Mutating a nanobody against restriction endonuclease subunit S

The target was restriction endonuclease subunit S from Lactobacillales, possibly a single domain of that protein.

Target sequence: MLYNNIIGTSDTQTEILNSIADIVMGQSPKSDTYNTSALGLPLLNGAADFRGTIAPTKWTSDSKKIVNSGSYIFGVRATIGLTTKVFDTYAIGRGTGSATAIRPYFDEFLYFVLEDLFDFYSKSASGTVYVNLSKKDFESYKFKLPDRDQIKKYHYAAKPIMELVHSKNDEITSLQTLRDILLPKLMSGEFSVSSYTTK

Starting nanobody: EVQLLESGGGEVQPGGSLRLSCAASGFTIDDYDMHWYRQAPGKQREWVSTIYEDGITFYASSVKGRFTISRDNAKNTLYLQMSSLRAEDTAVYYCAKDNDDNDADTRIDYWGQGTLVTVKP

Modelled complex:
């Protein structure tokens, strides 16, 4: 049986993340190579550099790992997630990981898989867990792979929506956050007093 | 060359306090994530606390509220303030530097030699 036939089967099957994406974990350059004069590549050392928008404050003349346009970046230390598509070339530091789809039509589905991965680890981590993801944590993550025709249909449906979201990213994310976090609490009549009280 | 030198261990009564120090050389500690680990006799080494490069701190549930990790960047030194010590805190405590490459095979690239903390029964 050819390897490609196994990957291409139409039935839902459990796969590992590396079967659909190339994962690169960042590596911080030495701090004496950093500058604020836009020399070399802009540096995304961790999630703080792309919280809400990609806003690097430093550049490096000695990048170790890079990410190119079309890939996703995310936080892997301290803050996990914040999956963000890049449209330029950046150096990525040890607090930043990247994922690039390696199969046709998988780009939009990959975003969904990454968000499920980060939701899984955040639920496992709530309150007590040391918050660093390693390359092994990505390699051990399993998901259900829809058949190829469903992936292709998803691609054509999702791509224009994700492009619109990119152009309106902060507004739409804020509205979805309000809906997903606050609406259930309002409908249930429960607000977490400890989460919002001063003192 | 990277070195991590722990000090401040010793014997203490239950409920007592100790402050561990880890003097670092060969790198600047606020450029990296730094950790404390410990190893009780006959047990595997376990994570205790982390201070990230940006200053955010995390603690194992067994020590949260009793231990405080900190650093003094001018002295290039990591600290662990331990209070309300219990017999189960008896262990060799290790200072550890996180790997600057997340693709590396090991998470910790340098360990100190350790300092013994004994909490008398």
């Amino acid at each position: 049986m050819l390897y490609n036939n196994i990957i291409g089967t139409s039935d839902t099957q459990t796969e590992i993340l590396n079967s659909i994406a190339d994962i690169v974990m960042g590596q911080s350059p030495k701090s004496d190579t950093y500058n604020t004069s836009a020399l070399g590549l802009p540096l995304l050392n961790g999630a703080a550099d792309f919280r809400g928008t990609i806003a690097p404050t430093k550049w490096t003349s000695d990048s170790k790992k890079i990410v190119n346009s079309g890939s996703y970046i995310f936080g892997v230390r301290a803050t996990i997630g914040l999956t963000t598509k890049v449209f330029d070339t950046y150096a990525i530091g040890r607090g930043t990981g990247s994922a690039t789809a390696i199969r046709p039509y998988f780009d939009e589905f990959l975003y969904f898989v990454l968000e499920d991965l980060f939701d899984f680890y955040s639920k496992s981590a709530s309150g007590t867990v040391y918050v660093n993801l390693s390359k092994k944590d990505f390699e051990s993550y399993k998901f259900k792979l829809p058949d190829r025709d469903q992936i292709k249909k998803y691609h054509y449906a999702a791509k224009p929506i994700m492009e619109l979201v990119h152009s309106k990213n902060d507004e739409i994310t804020s509205l979805q956050t309000l809906r997903d976090i606050l609406l259930p609490k309002l409908m249930s009549g429960e607000f977490s007093v400890s989460s919002y009280t001063t003192k | 060359e990277v070195q991590l030198l722990e000090s401040g261990g010793g014997e203490v009564q239950p409920g007592g306090s100790l402050r561990l120090s880890c003097a670092a050389s060969g790198f600047t500690i606020d450029d990296y994530d730094m950790h404390w680990y410990r190893q009780a006799p006959g047990k595997q080494r376990e994570w205790v606390s982390t201070i990230y490069e940006d200053g955010i701190t995390f603690y194992a549930s067994s020590v949260k509220g009793r231990f405080t990790i900190s650093r003094d960047n001018a002295k290039n030194t990591l600290y662990l303030q331990m209070s309300s010590l219990r017999a189960e805190d008896t262990a060799v405590y290790y200072c550890a530097k996180d790997n600057d490459d997340n693709d590396a095979d090991t998470r910790i690239d340098y360990w100190g030699q350790g300092t013994l903390v004994t909490v008398k029964p």

The site on the target consisted mostly of loops. It took in much of the stretch from Met25 to Tyr34, along with Asn45, Lys65, Arg77, Ala78, Arg94 and most of Val129 to Lys136. Numbering is sequential along each chain and follows no antibody scheme. Every structure and outcome here was computed, and none was confirmed by experiment. The starting nanobody, which could not be placed reliably on the target, served as the first lead.

The first candidate, p.Tyr52Asp in the binder's CDR2 loop, was flagged as making little difference to predicted affinity. A short acid replaced an aromatic ring and found no stable partner on the target. The starting design remained the current lead.

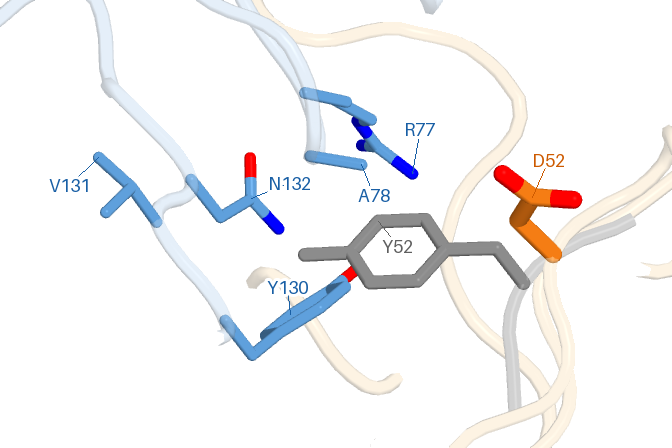
Close-up of p.Tyr52Asp, with the old side chain in gray, the new one in orange, and target Arg77, Ala78 and Tyr130 to Asn132 in blue. Throughout, dashed lines are the polar contacts of just the one model drawn; the text goes by what most predictions agree on, which may be fewer bonds.

Bearing p.Phe58Lys in CDR2, the binder was predicted to bind more strongly. Lys58 lay against target Ala78 and hydrogen-bonded to the backbone of Arg77 and Ala78. Lysine can donate hydrogen bonds to exposed carbonyls and phenylalanine cannot, which probably explained the gain. This candidate became the current lead.

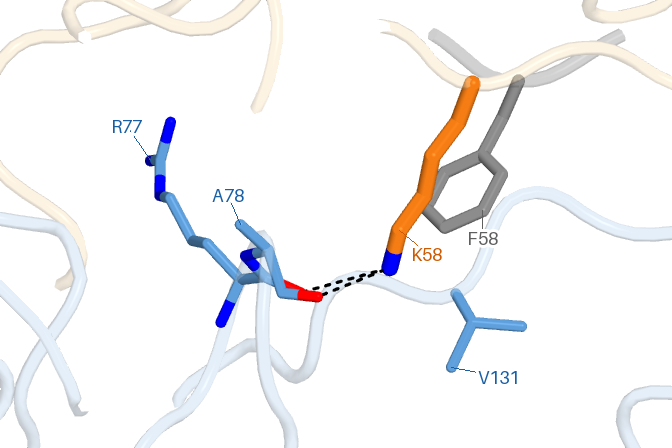
Close-up of p.Phe58Lys with target Arg77, Ala78 and Val131.

The computed effect of p.Asp54Val + p.Ile56Asp, both in CDR2, was favorable. Asp54 had lacked a stable contact, whereas Val54 grazed target Ala78, and position 56 rested on Ala78 before and after. Elsewhere, binder Glu53 gained a hydrogen bond to target Asn45 and binder Lys58 gained one to the backbone of Tyr130, while binder Tyr52 lost its bond to Asn132. The loop may have settled differently, though neither mutation could be credited alone. Both were carried forward.

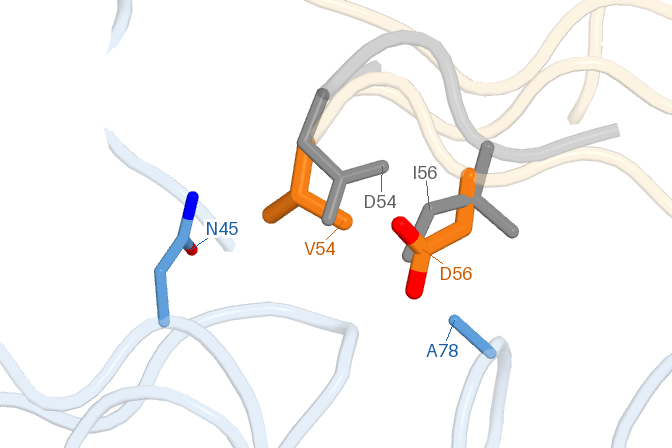
Close-up of p.Asp54Val + p.Ile56Asp with target Asn45 and Ala78.

Next, p.Asp31Glu + p.Tyr52Gln was flagged for a large predicted loss of affinity. In the current lead, CDR1 residue Asp31 hydrogen-bonded to target Ser31 and, through its backbone, to Arg94. Binder Tyr52 lay across target Arg77, Ala78 and Val131 and bonded to the Val131 backbone. The candidate had no dependable binding mode and was dropped. Losing the broad ring may have hurt, but so may lengthening the acid.

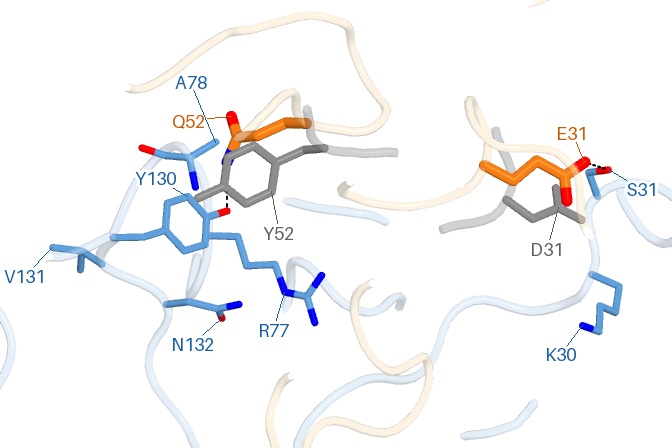
Close-up of p.Asp31Glu + p.Tyr52Gln with target residues including Ser31, Arg77, Ala78 and Val131.

With p.Arg107Leu in CDR3, the binder was expected to bind about as strongly as before. Arg107 had touched target Val131 and hydrogen-bonded to Asn132, and leucine kept neither contact. Binder Asp33 also lost its packing against Arg77, and binder Asp101 its salt bridge to Lys65. In exchange, binder Lys58 bonded to the Val131 backbone and binder Asp105 paired with Lys136. These changes apparently balanced, and the current lead stood.

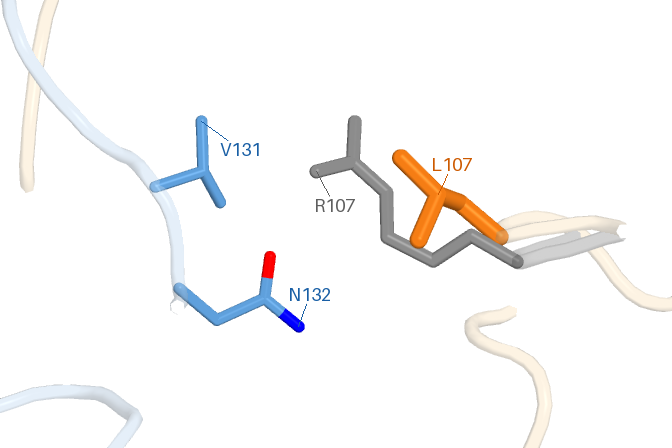
Close-up of p.Arg107Leu with target Val131 and Asn132.

For p.Asn102Thr + p.Ala104Ser in CDR3, the modelled effect on binding was strongly favorable. Asn102 had rested on target Met25 and hydrogen-bonded to Arg77 and the backbones of Gly26 and Arg94. Thr102 instead sat against Gly26 and bonded to Lys65 and the backbones of Met25 and Gly26. Binder Tyr32 gained a hydrogen bond to Lys30 and the backbone of binder Asp100 gained one to Gln27, although binder Asp101 lost its bridge to Lys65.

Threonine holds a hydroxyl close to its own main chain, which may suit a close approach to the target backbone. Position 104 had no persistent contact in either form, so Thr102 was the likelier cause, although it was not tested alone. This candidate became the current lead.

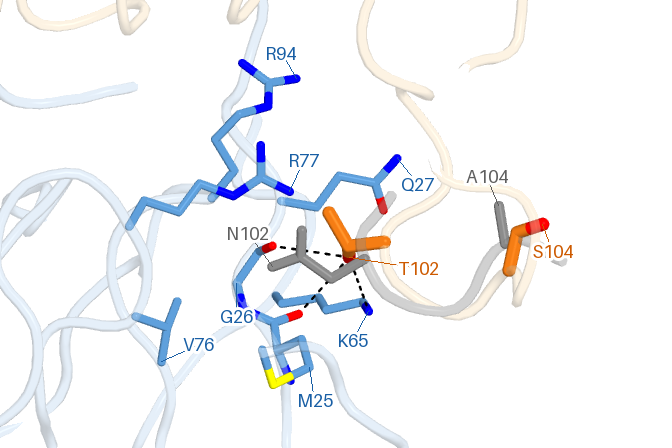
Close-up of p.Asn102Thr + p.Ala104Ser with target residues including Met25, Gly26, Gln27 and Lys65.

The pair p.Asp31Glu + p.Asp105Glu drew a flag for a steep fall in predicted affinity. Glu31 kept the bonds to target Ser31 and Arg94, except for one that Asp31 now made to the Ser31 backbone. CDR3 position 105 only brushed target Lys136 either way, and binder Asp100 lost its backbone bond to Gln27. Both mutations preserved charge and added one methylene, suggesting that reach mattered. Neither was kept.

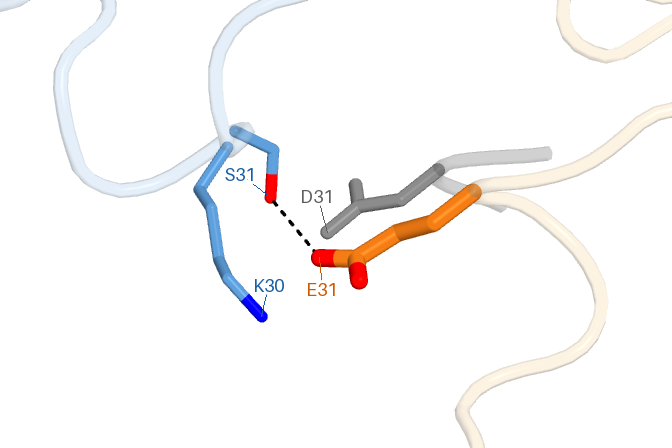
Close-up of p.Asp31Glu with target Lys30 and Ser31.

Carrying p.Glu53Trp + p.Thr102Phe, the binder was predicted to bind far less strongly. In CDR2, Glu53 had formed a salt bridge with target Arg94 and hydrogen bonds to Ser28, Tyr34 and Asn45. Bulky aromatics could hardly reproduce that network or the bonds of the Thr102 hydroxyl, which may be why no convincing complex emerged. The current lead was retained.

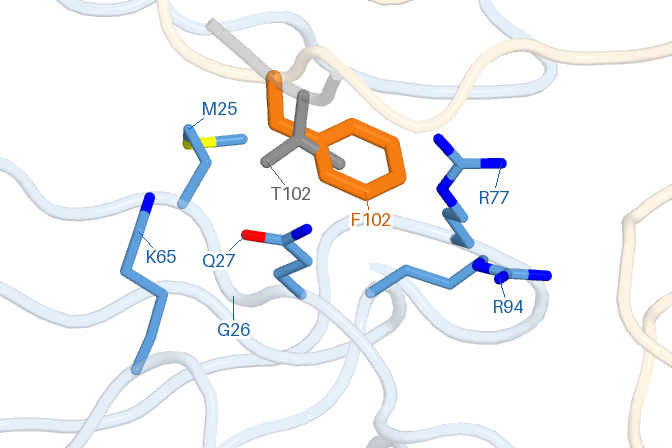
Close-up of p.Thr102Phe with target Met25 to Gln27, Lys65, Arg77 and Arg94.

The predicted effect of p.Asp33Arg + p.Asp100Asn was strongly unfavorable. Asp33 in CDR1 had formed a salt bridge with target Arg77, and Asp100 in CDR3 had formed one with Arg94 alongside its backbone bond to Gln27. Reversing one charge and erasing the other probably spoiled the match to these arginines. The candidate could not be positioned with confidence and was set aside.

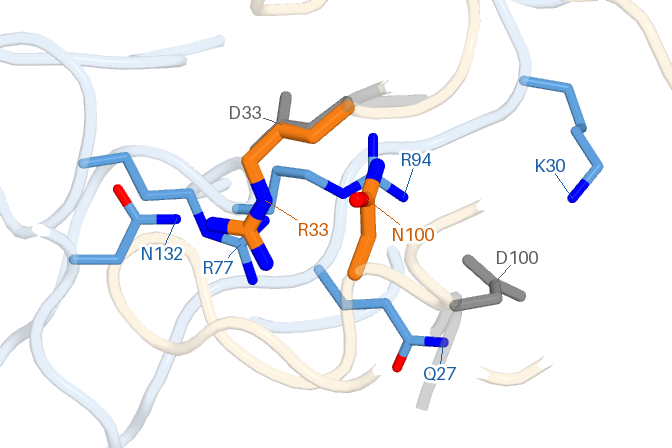
Close-up of p.Asp33Arg + p.Asp100Asn, laid onto the earlier design's pose, with target residues including Gln27, Arg77 and Arg94.

The combination p.Asp56Gly + p.Thr102Leu was flagged for a large loss in computed affinity. The current lead's Asp56 rested on target Ala78 and its Thr102 bonded to Met25, Gly26 and Lys65, but this candidate had no reliable placement. Glycine removed a side chain and may have loosened CDR2, while leucine offered bulk without a hydroxyl. Either could have been responsible, and both were discarded.

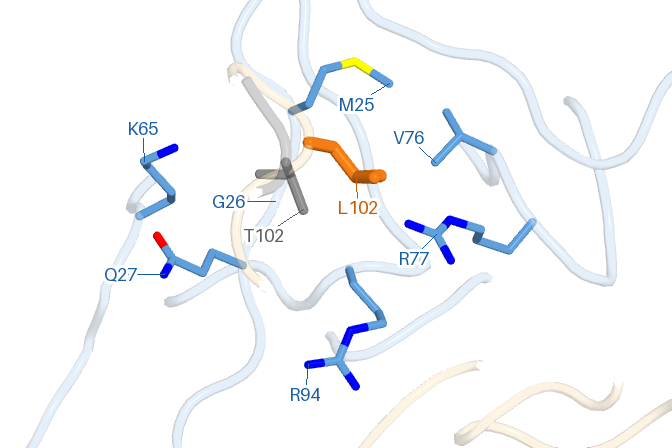
Close-up of p.Thr102Leu with target residues including Met25, Gly26 and Lys65.

Bearing p.Tyr32Ser + p.Tyr52Asn, the binder was expected to bind much more weakly. Tyr32 in CDR1 had hydrogen-bonded to target Lys30 and leaned on Arg94, while Tyr52 covered Arg77 and Ala78. Aromatic rings give arginines a broad surface to lie against, which small polar residues presumably could not replace. The binding mode became uncertain, and the current lead stayed.

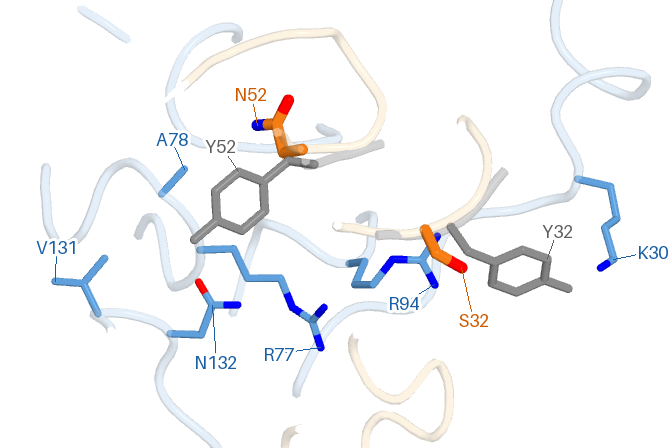
Close-up of p.Tyr32Ser + p.Tyr52Asn with target residues including Lys30, Arg77, Ala78 and Arg94.

On its own, p.Asp33Trp had a strongly unfavorable effect on predicted binding. It removed the acid that paired with target Arg77, and no trustworthy complex remained. This single mutation showed that position 33 mattered in its own right, although lost charge and added bulk could not be told apart. Asp33 was retained.

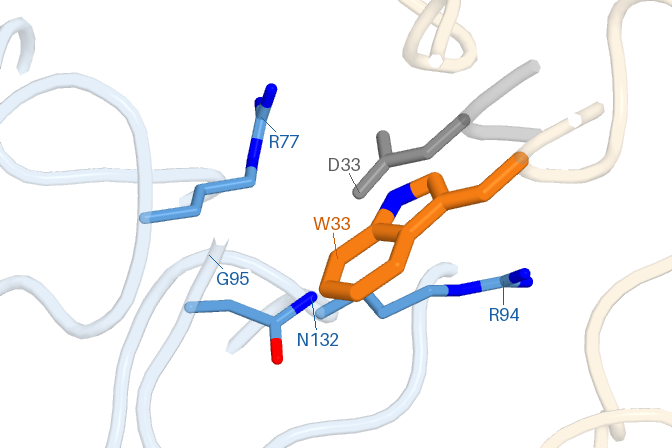
Close-up of p.Asp33Trp with target Arg77, Arg94, Gly95 and Asn132.

The flag on p.Glu53Ile + p.Lys58Tyr was for a large predicted drop in affinity. Isoleucine could not supply the polar bonds of Glu53 to target Ser28, Tyr34, Asn45 and Arg94. Tyrosine lacked the flexible amine with which Lys58 had reached the backbone of Arg77 and Ala78. With no dependable placement to inspect, the damage could not be apportioned, and the candidate was dropped.

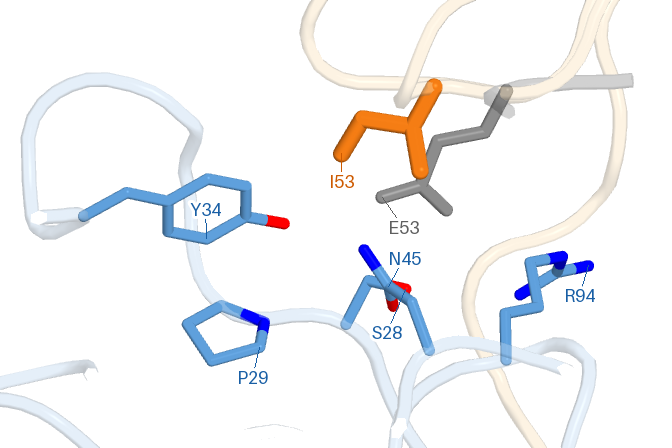
Close-up of p.Glu53Ile with target Ser28, Pro29, Tyr34, Asn45 and Arg94.

With p.Asp56Ile + p.Thr102Asn, which restored two starting residues, the binder was modelled as binding far less strongly. Ile56 still lay on target Ala78. Asn102 resumed its earlier contacts, giving up the bonds to Lys65 and the Met25 backbone. Binder His35 and Asp103 gained packing against Tyr130 and Lys135 respectively, but binder Tyr32 came off Arg94 and binder Asp100 lost its bond to Gln27. Ser104 was still present, so it could not sustain the earlier gain in this setting. Neither reversal was kept.

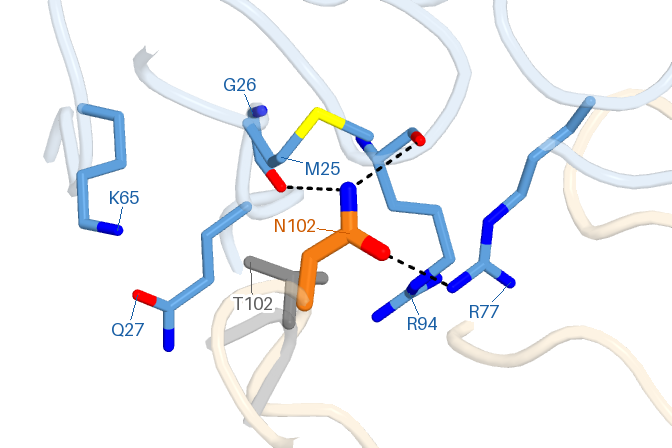
Close-up of p.Thr102Asn with target Met25 to Gln27, Lys65, Arg77 and Arg94.

The computed effect of p.Tyr52Phe + p.Thr102Pro on binding was strongly unfavorable. Phe52 kept the ring's contacts with target Arg77 and Ala78 and added Val131. Pro102 touched Met25 and Gln27 but made none of threonine's hydrogen bonds. Binder Lys58 traded a bond to the Ala78 backbone for one to that of Val131, and binder Tyr32 no longer leaned on Arg94. The bonds lost at position 102 seemed the likelier cause, though the missing tyrosine hydroxyl could not be excluded. The current lead stood.

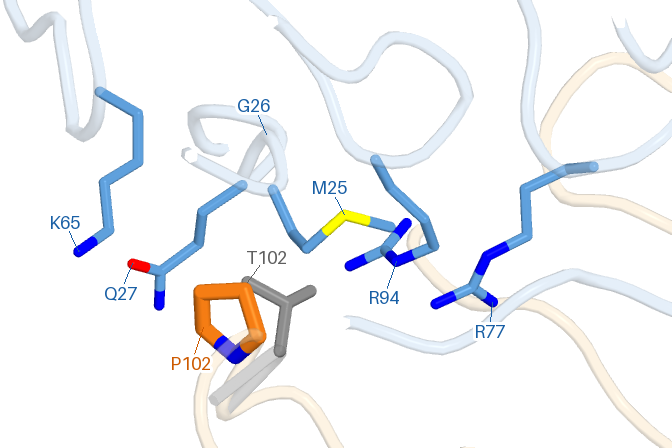
Close-up of p.Thr102Pro with target Met25 to Gln27, Lys65, Arg77 and Arg94.

The pair p.Tyr32Trp + p.Glu53Leu was flagged for a loss of predicted affinity. Both new side chains lay against target Arg94, but position 32 lost its bond to Lys30 and position 53 its entire polar network. Binder Asp33 and Asp98 gained salt bridges to Arg94 as binder Asp100 lost its own. Binder Asp31 gained contact with Lys30 and lost its backbone bond to Arg94, and framework Trp47 left target Val129. The new contacts apparently did not make up for the old, and the candidate was not kept.

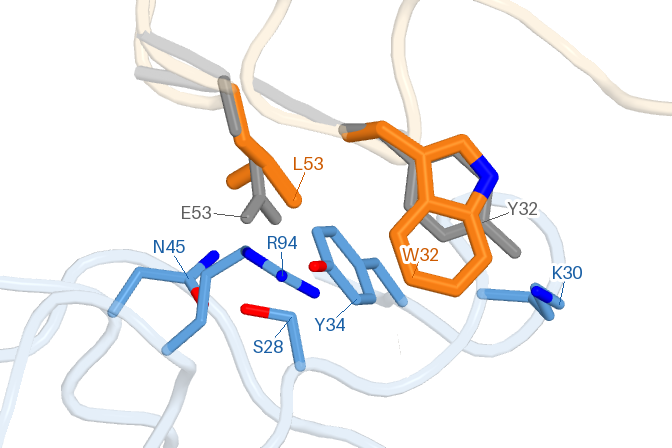
Close-up of p.Tyr32Trp + p.Glu53Leu with target Ser28, Lys30, Tyr34, Asn45 and Arg94.

The best design overall carried p.Asp54Val + p.Ile56Asp + p.Phe58Lys + p.Asn102Thr + p.Ala104Ser. It was predicted to bind far better than the starting nanobody, with a confidently modelled interface.

Final sequence: EVQLLESGGGEVQPGGSLRLSCAASGFTIDDYDMHWYRQAPGKQREWVSTIYEVGDTKYASSVKGRFTISRDNAKNTLYLQMSSLRAEDTAVYYCAKDNDDTDSDTRIDYWGQGTLVTVKP

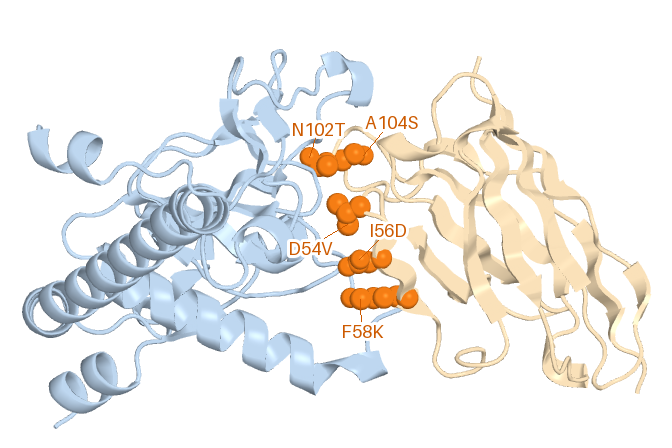
The whole final complex, with the target in pale blue, the binder in pale orange and side chains that differ from the start as orange spheres.

Against this target, the predictions favored a binder that met a basic surface with well-placed acids. Binder Asp33 and Asp98 paired with target Arg77, binder Glu53 and Asp100 with Arg94, and binder Asp103 with Lys65 and Lys135. Aromatic rings supplied packing, with binder Tyr32 on target Arg94, Tyr52 on Arg77 and Ala78, and Trp47 on Val129 and Tyr130. Binder Val54 and Asp56 rested on Asn45 and Ala78 respectively.

The predictions also favored side chains able to hydrogen-bond to exposed target backbone: a short aspartate at binder position 31, a flexible lysine at 58 and a compact threonine at 102. Binder Arg107 ended up near the like charge of target Arg77, though replacing it in an earlier lead had made little difference. The changes to avoid were bulky or positive residues at 33, hydrophobic ones at 53, larger residues or proline at 102, a longer acid at 31, and loss of the rings at 32 and 52. Apart from tryptophan at 33, each of these warnings came from paired mutations and is correspondingly less certain.